The binder covers a patch of a bacterial MoaD/ThiS family protein made mostly of strands and the loops beside them. Exposed phenylalanine, methionine and isoleucine side chains give this surface a hydrophobic center, with lysines and glutamates along one edge.

Target sequence: MKCTIVVELKLFMFLKKHLPKTAAEGKVQLEFEKGATVKDLLSRMGIPVEDDNIIVINGIAYKQNDTTNALELNDGDTIAIFPPIAGGSRLLPDLRR

Starting design, a 93-residue minibinder: NKKIIIYEKIKKLFQKILDSFKKNGPKGFKANIENLLDIDALAEEVEDEEFQDIISKALIKIILVFSKSKDPEKLEIIFNEILKRLKEAIEKD

Structure prediction before any mutation:
Amino acid sequence: MKCTIVVELKLFMFLKKHLPKTAAEGKVQLEFEKGATVKDLLSRMGIPVEDDNIIVINGIAYKQNDTTNALELNDGDTIAIFPPIAGGSRLLPDLRR
Amino acid sequence: NKKIIIYEKIKKLFQKILDSFKKNGPKGFKANIENLLDIDALAEEVEDEEFQDIISKALIKIILVFSKSKDPEKLEIIFNEILKRLKEAIEKD
Repeated sequence: MKCTIVVELKLFMFLKKHLPKTAAEGKVQLEFEKGATVKDLLSRMGIPVEDDNIIVINGIAYKQNDTTNALELNDGDTIAIFPPIAGGSRLLPDLRR
Repeated sequence: NKKIIIYEKIKKLFQKILDSFKKNGPKGFKANIENLLDIDALAEEVEDEEFQDIISKALIKIILVFSKSKDPEKLEIIFNEILKRLKEAIEKD
């Protein structure tokens, strides 16, 4: 019986700064206990829960908000996070390298 | 030229995404999210803010349109528009 879940997180653009240096090409696998939520994932990565990023779960895009943050993660989920489209802060020097 | 190389790589990745859609139906986007990460990484290799801006906005548009419609024909139209804008940006230099 599996008590933990494994998800794959992909961060786009400047959000990649939240990934460990060992993460390849903007992605990381994360292990959580069953019942973990999007909020738990955001907290693990140091992404503020009050931000309004775009969170894509298994191909479905959600706005980051209290409802989305409460969504439960499932084993094998693919999650991608994009900065909001209002942003002009796309080029930080560290994100080029 | 680096922009031309990156343009051609993006064109190939777009075709790969479309081929996956034709083969796998609506599930093709889910299988190709890593191709979008490859495009994002290619944009970081370019030191031209206009070129990067086109790609960044394109990624967000692709995600939002795909989430709502999941229509490969609609995605193909968007991909061609993005490629046109990238080619125009290259030709301005």

The binder's second helix lays Leu36, Leu37 and Asp40 against the target's Phe12 and sends acidic side chains toward the target's lysines. Its third helix covers the target's Met13, Phe82 and Ile85. All structures and binding changes described here are computational predictions, not experimental observations. Each design mutates the best binder so far, called the incumbent, and is compared with it.

## Design 1: Positions 37, 41 and 67

If the binder undergoes Leu37Val, Ala41Val and Ser67Tyr, its complex with the target is predicted to form less readily. In the incumbent, Leu37 rests on the target's Lys10 and Phe12, Ala41 grazes its Lys16, and Ser67 hydrogen-bonds to the backbone of its Ala61. The variant cannot be placed reliably on the target. Valine's shorter reach at 37 and tyrosine's bulk at 67 are both plausible causes.

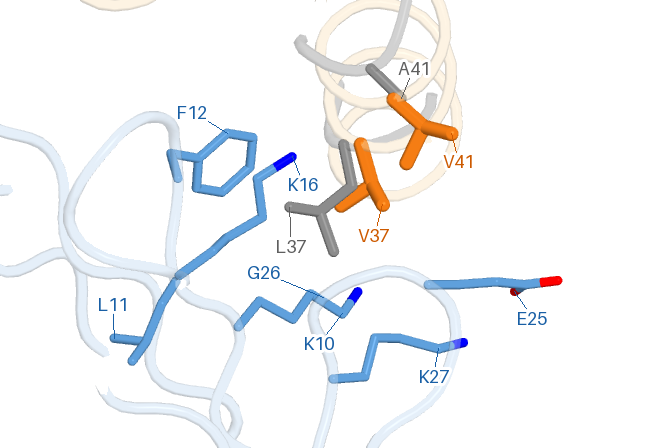
Leu37Val and Ala41Val near the target's Lys10, Phe12 and Lys16, with old side chains gray, new ones orange and target residues blue. Only one of the repeated predictions is pictured each time, with dashes for its possible hydrogen bonds; only those that persist from model to model count as bonds in the text.

## Design 2: Positions 33, 49 and 52

With Ile33Val, Glu49Leu and Gln52Glu, the binder underperforms the incumbent in the model. Ile33 leans on the target's Lys10, a contact that valine, one carbon smaller, does not hold. Position 52 loses a marginal touch with the target's Arg90, and position 49 has no stable contact either way. Lost packing at 33 is a likely explanation, though it is not tested alone.

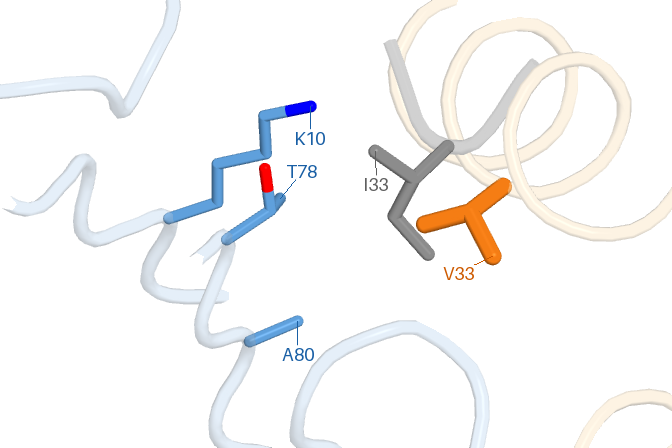
Ile33Val beside the target's Lys10, Thr78 and Ala80.

## Design 3: Positions 37, 40 and 53

Predicted binding after Leu37His, Asp40Met and Asp53Asn deteriorates sharply. The incumbent's Asp40 lies against the target's Phe12 and Met13, hydrogen-bonds to the Met13 backbone and forms a salt bridge with Lys16. Methionine cannot replace those polar interactions, and histidine puts a polar ring where Leu37 meets Phe12. The binder's Asp53 only brushes the target's Arg90. No dependable binding geometry emerges, so these explanations rest on the old contacts.

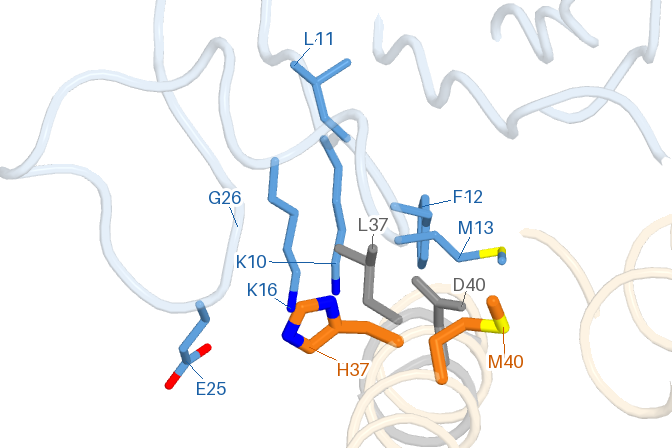
Leu37His and Asp40Met near the target's Phe12, Met13 and Lys16.

## Design 4: Positions 47, 49 and 67

It would seem from the model that Glu47Gln, Glu49Asn and Ser67Glu leave affinity much lower. The variant's position on the target is uncertain. Neither Glu47, in a binder loop, nor Glu49 has a lasting target contact, so suspicion falls on 67. A long, charged glutamate may not fit where a small hydroxyl meets the backbone of the target's Ala61.

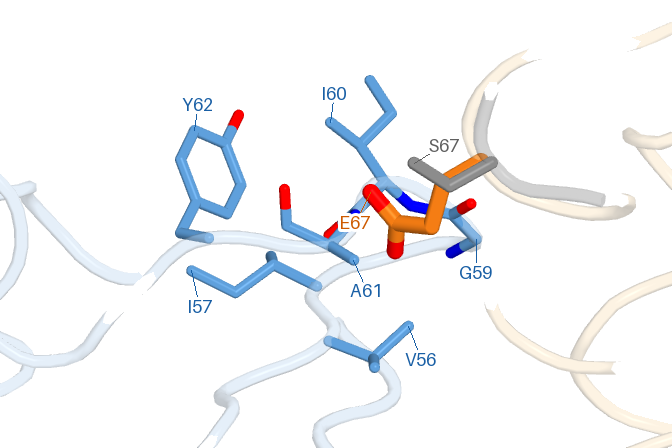
Ser67Glu, laid onto the earlier design's pose, near the target's Gly59, Ile60 and Ala61.

## Design 5: Positions 56 and 63

One would expect the Ser56His, Ile63Val variant to bind more tightly than the incumbent. Both sites lie on the third helix. Histidine keeps the serine's contact with the target's Met13 but gives up its hydrogen bond to Arg90, while valine still sits on the target's Phe82. A ring may cover methionine better, and a smaller branched side chain may settle more easily against phenylalanine, but the contacts do not establish the source of the gain. Both mutations are carried forward in the new incumbent.

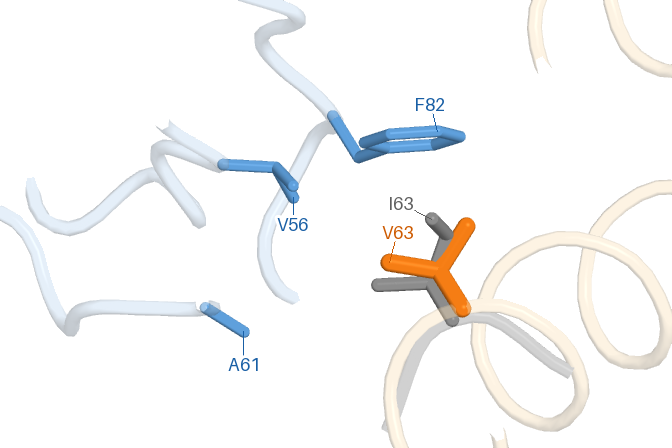
Ile63Val beside the target's Val56, Ala61 and Phe82.

## Design 6: Positions 36 and 67

The likely effect of Leu36Lys and Ser67Asn is that binding gets much weaker. Lysine brings a charge to the spot where Leu36 covers the target's Phe12. Asparagine can hydrogen-bond, but it is larger than Ser67, which both bonds to and nestles against the target's Ala61. The model finds no convincing arrangement for the complex, and either mutation could be responsible.

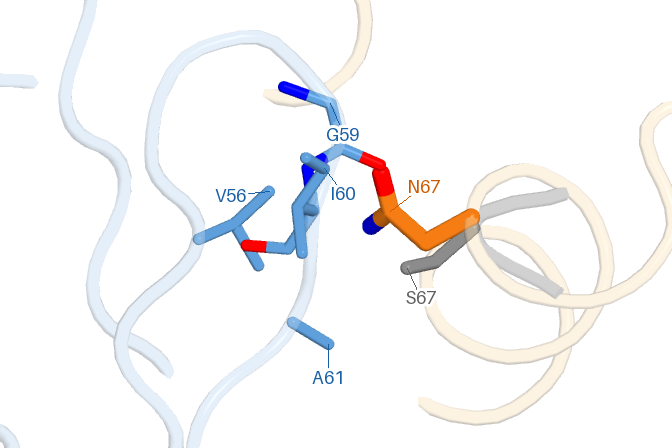
Ser67Asn, laid onto the earlier design's pose, near the target's Val56 and Ala61.

## Design 7: Positions 37 and 44

If the binder takes on Leu37Arg and Glu44Trp, the complex is predicted to form far less readily. Arginine gains a salt bridge and a backbone hydrogen bond with the target's Glu25, but abandons leucine's packing on Lys10 and Phe12 and brings positive charge near Lys10 and Lys27. Tryptophan trades the salt bridge to the target's Lys16 for contact with Met13. The new interactions apparently do not repay the lost packing and the less favorable charges.

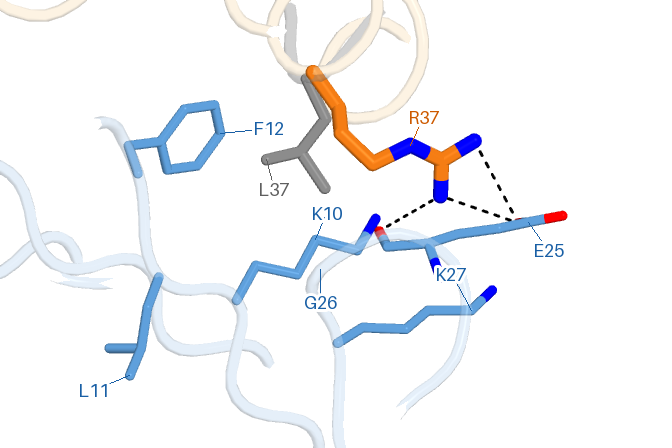
Leu37Arg among the target's Lys10, Phe12, Glu25 and Lys27.

## Design 8: Positions 36 and 67

Assessed with Leu36Arg and Ser67Met, the modelled binder falls far short of the incumbent, and its placement is unresolved. Arginine again puts a charge where leucine meets the target's Phe12, and methionine has no hydroxyl to offer the target's Ala61 backbone. Aromatic, acidic, amide and hydrophobic replacements for Ser67 have all accompanied an uncertain complex. All are larger than serine, which suggests limited room, although none is tested alone.

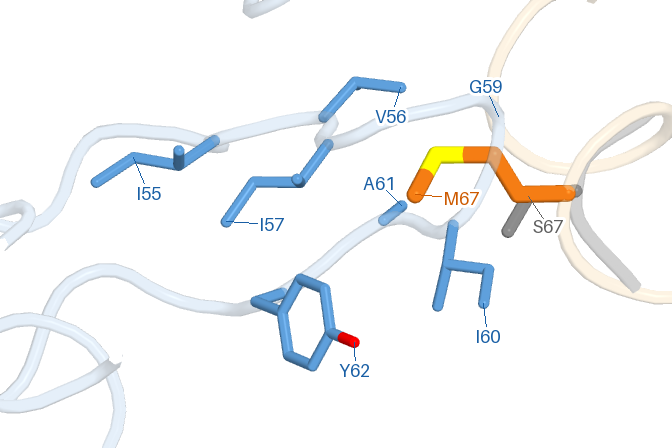
Ser67Met, laid onto the earlier design's pose, near the target's Val56, Ile60 and Ala61.

## Design 9: Positions 19, 21 and 26

Computed binding after Asp19Gly, Phe21Tyr and Pro26Lys remains comparable. Positions 19 and 21, on the first helix, make no consistent target contact before or after. Lys26 just reaches the target's Ile60, and the binder's Phe29 picks up the target's Thr78. These peripheral additions appear to count for little, and the incumbent stays.

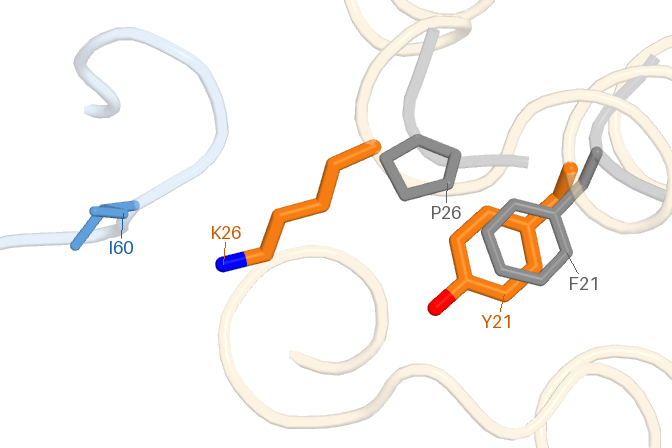
Pro26Lys and Phe21Tyr, shown with the target's Ile60.

## Design 10: Positions 40 and 44

Asp40Glu and Glu44Gln would seem to leave predicted affinity lower. Glutamate at 40 retains the aspartate's packing, its hydrogen bond to the target's Met13 backbone and its salt bridge to Lys16. Neutral Gln44, however, loses its own bridge to Lys16 and hardly meets it. The missing charge or the longer, more flexible side chain at 40 may be the cost, which a new contact between the binder's Leu37 and the target's Lys27 does not offset.

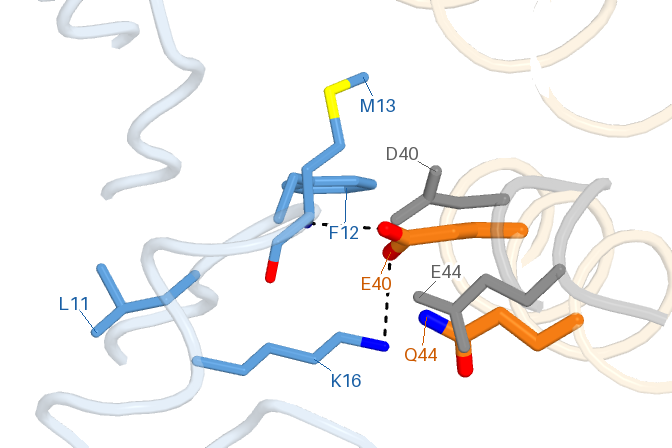
Asp40Glu and Glu44Gln near the target's Phe12, Met13 and Lys16.

## Design 11: Positions 56 and 59

One would expect the His56Asn, Leu59Ile variant to bind about as tightly as the incumbent. Asparagine still lies on the target's Met13, so a ring at 56 seems dispensable. Isoleucine extends leucine's contact with Met13 to the target's Phe12 and Phe82, while the binder's Asp40 stops packing against Met13. Coverage appears to be redistributed without net benefit, and neither mutation is kept.

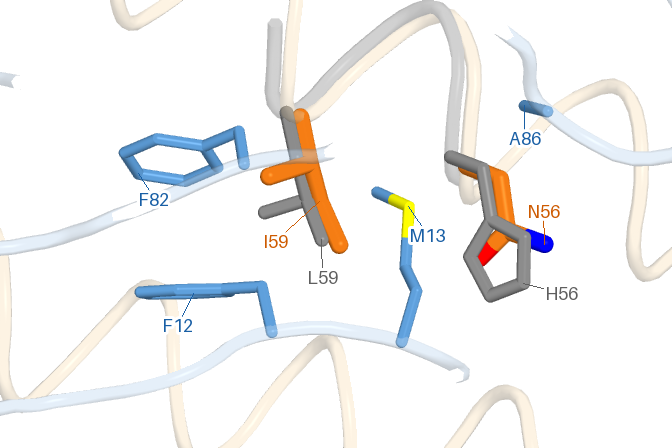
Leu59Ile and His56Asn near the target's Phe12, Met13 and Phe82.

## Design 12: Positions 30, 57 and 60

The likely effect of Lys30Glu, Lys57Arg and Ile60Val is that binding gets neither stronger nor weaker. Position 30 moves from grazing the target's Thr78 to lying on its Asn58 and Gly59, as the binder's Phe29 leaves Gly59. Arg57 skims the target's Ile85 and Ala86, where lysine had no settled contact. Valine at 60 keeps the target's Ile85 and exchanges Met13 for Phe82, preserving a hydrophobic fit. The incumbent is unchanged.

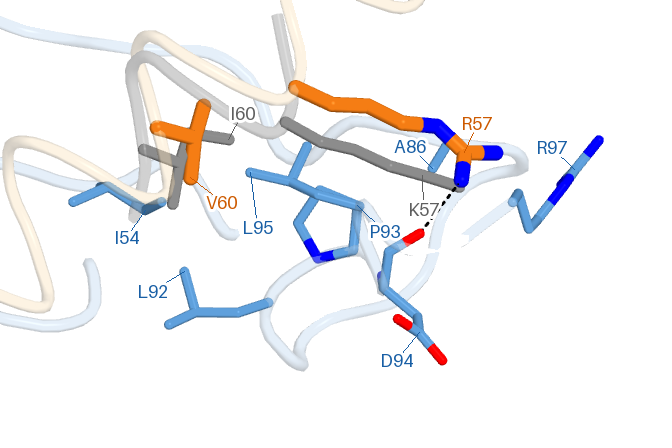
Ile60Val and Lys57Arg, shown with the target's Ile54, Ala86 and C-terminal residues.

## Design 13: Positions 29, 34 and 57

If the binder undergoes Phe29Val, Glu34Asp and Lys57Arg, the complex is predicted to form more readily. The incumbent's Glu34 bridges to the target's Lys10 and Lys27 but also lies close to its Glu8. The shorter aspartate keeps the bridges without that like-charge approach, plausibly relieving repulsion. Valine maintains phenylalanine's contact with the target's Gly59, and Arg57 again only skims Ile85 and Ala86. No mutation can be credited alone, and all three pass into the new incumbent.

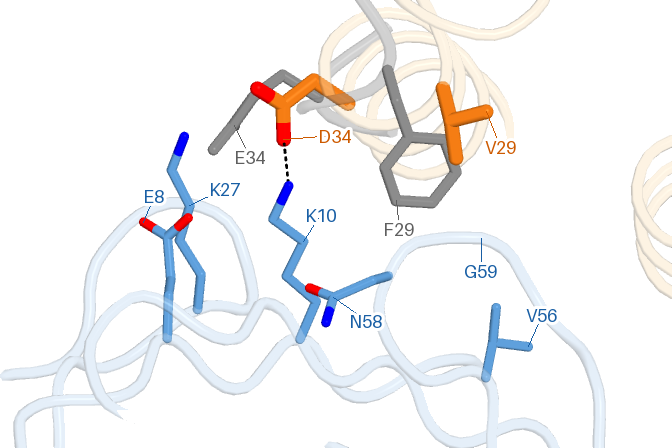
Glu34Asp and Phe29Val near the target's Glu8, Lys10, Lys27 and Gly59.

## Design 14: Positions 40 and 85

With Asp40Trp and Arg85Lys, the binder greatly underperforms the incumbent in the model. Tryptophan still covers the target's Phe12 and Met13, but loses the backbone hydrogen bond and the salt bridge to Lys16. Other contacts shift: the binder's His56 and Arg57 engage the target's Pro83 and Ile85, respectively, while its Ile33 and Ile60 leave Phe12 and Met13. The binder's position 85 makes no stable target contact, so losing the compact polar anchor at 40 is the probable cause.

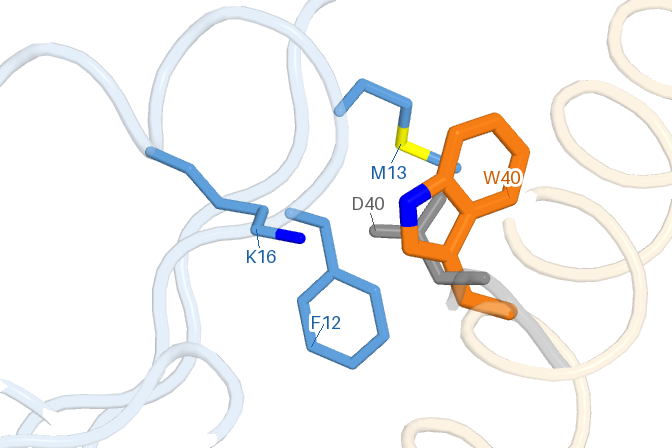
Asp40Trp beside the target's Phe12, Met13 and Lys16.

## Design 15: Positions 33 and 37

Modelled binding after Ile33Val and Leu37Ser deteriorates greatly. Val33 keeps isoleucine's contact with the target's Phe12 and adds Lys10. Ser37 touches Phe12 and hydrogen-bonds to the target's Glu25 backbone, but gives up leucine's packing on Lys10 and Lys27, and the binder's Asp34 loses its bridge to Lys27. Leucine may be needed to cover the hydrocarbon stems of these lysines, a job for which serine is too small and polar.

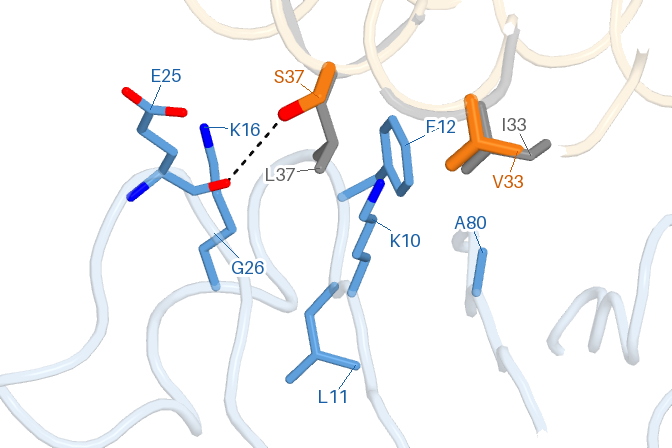
Leu37Ser and Ile33Val near the target's Lys10, Phe12 and Glu25.

## Design 16: Positions 37, 44 and 60

It would seem that Leu37Met, Glu44Asp and Ile60Thr leave computed affinity lower. Methionine keeps leucine's partners and adds the target's Gly26. Asp44 bridges to the target's Lys16, which Glu44 no longer holds steadily in this incumbent. Thr60 stays on the target's Ile85 and hydrogen-bonds to its Pro83 backbone, but leaves Met13, as does the packing of the binder's Asp40. The binder also gains contacts with the target's Phe82 and Ile54, so the contacts give no clear explanation. Burying a hydroxyl at 60 or restraining a flexible methionine may be costly.

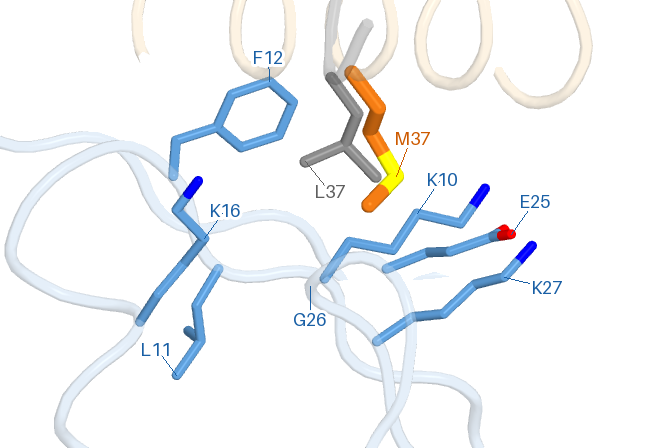
Leu37Met among the target's Lys10, Phe12, Gly26 and Lys27.

## What the target asks of a binder

The best design overall is design 13, which carries Phe29Val, Glu34Asp, Ser56His, Lys57Arg and Ile63Val. It is predicted to bind far better than the starting design, with a confidently modelled interface.

Final sequence: NKKIIIYEKIKKLFQKILDSFKKNGPKGVKANIDNLLDIDALAEEVEDEEFQDIIHRALIKIVLVFSKSKDPEKLEIIFNEILKRLKEAIEKD

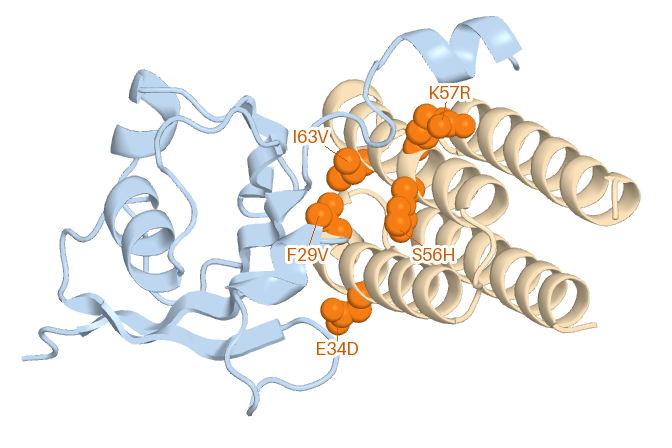
The whole final complex, with the target pale blue, the binder pale orange and side chains that differ from the start as orange spheres.

The predictions favor aliphatic cover for the target's hydrophobic center. On the binder's second helix, Ile33, Leu36 and Leu37 gather on the target's Phe12, and every design that replaces one of them fares worse, though always alongside other mutations. On the third helix, Leu59, Ile60 and Val63 cover the target's Met13, Ile85, Phe82 and Val56. This side appears more forgiving, accepting isoleucine at 59, valine at 60, and histidine or asparagine at 56.

Around that center, the predictions favor short side chains: Asp34 between the target's Lys10 and Lys27, Asp40 at its Met13 backbone and Lys16, Val29 on its Gly59, and Ser67 at its Ala61 backbone. They argue against positive charge at binder positions 36 and 37, hydrophobic replacements for Asp40, anything larger than serine at 67, and trading hydrophobic packing for an extra hydrogen bond.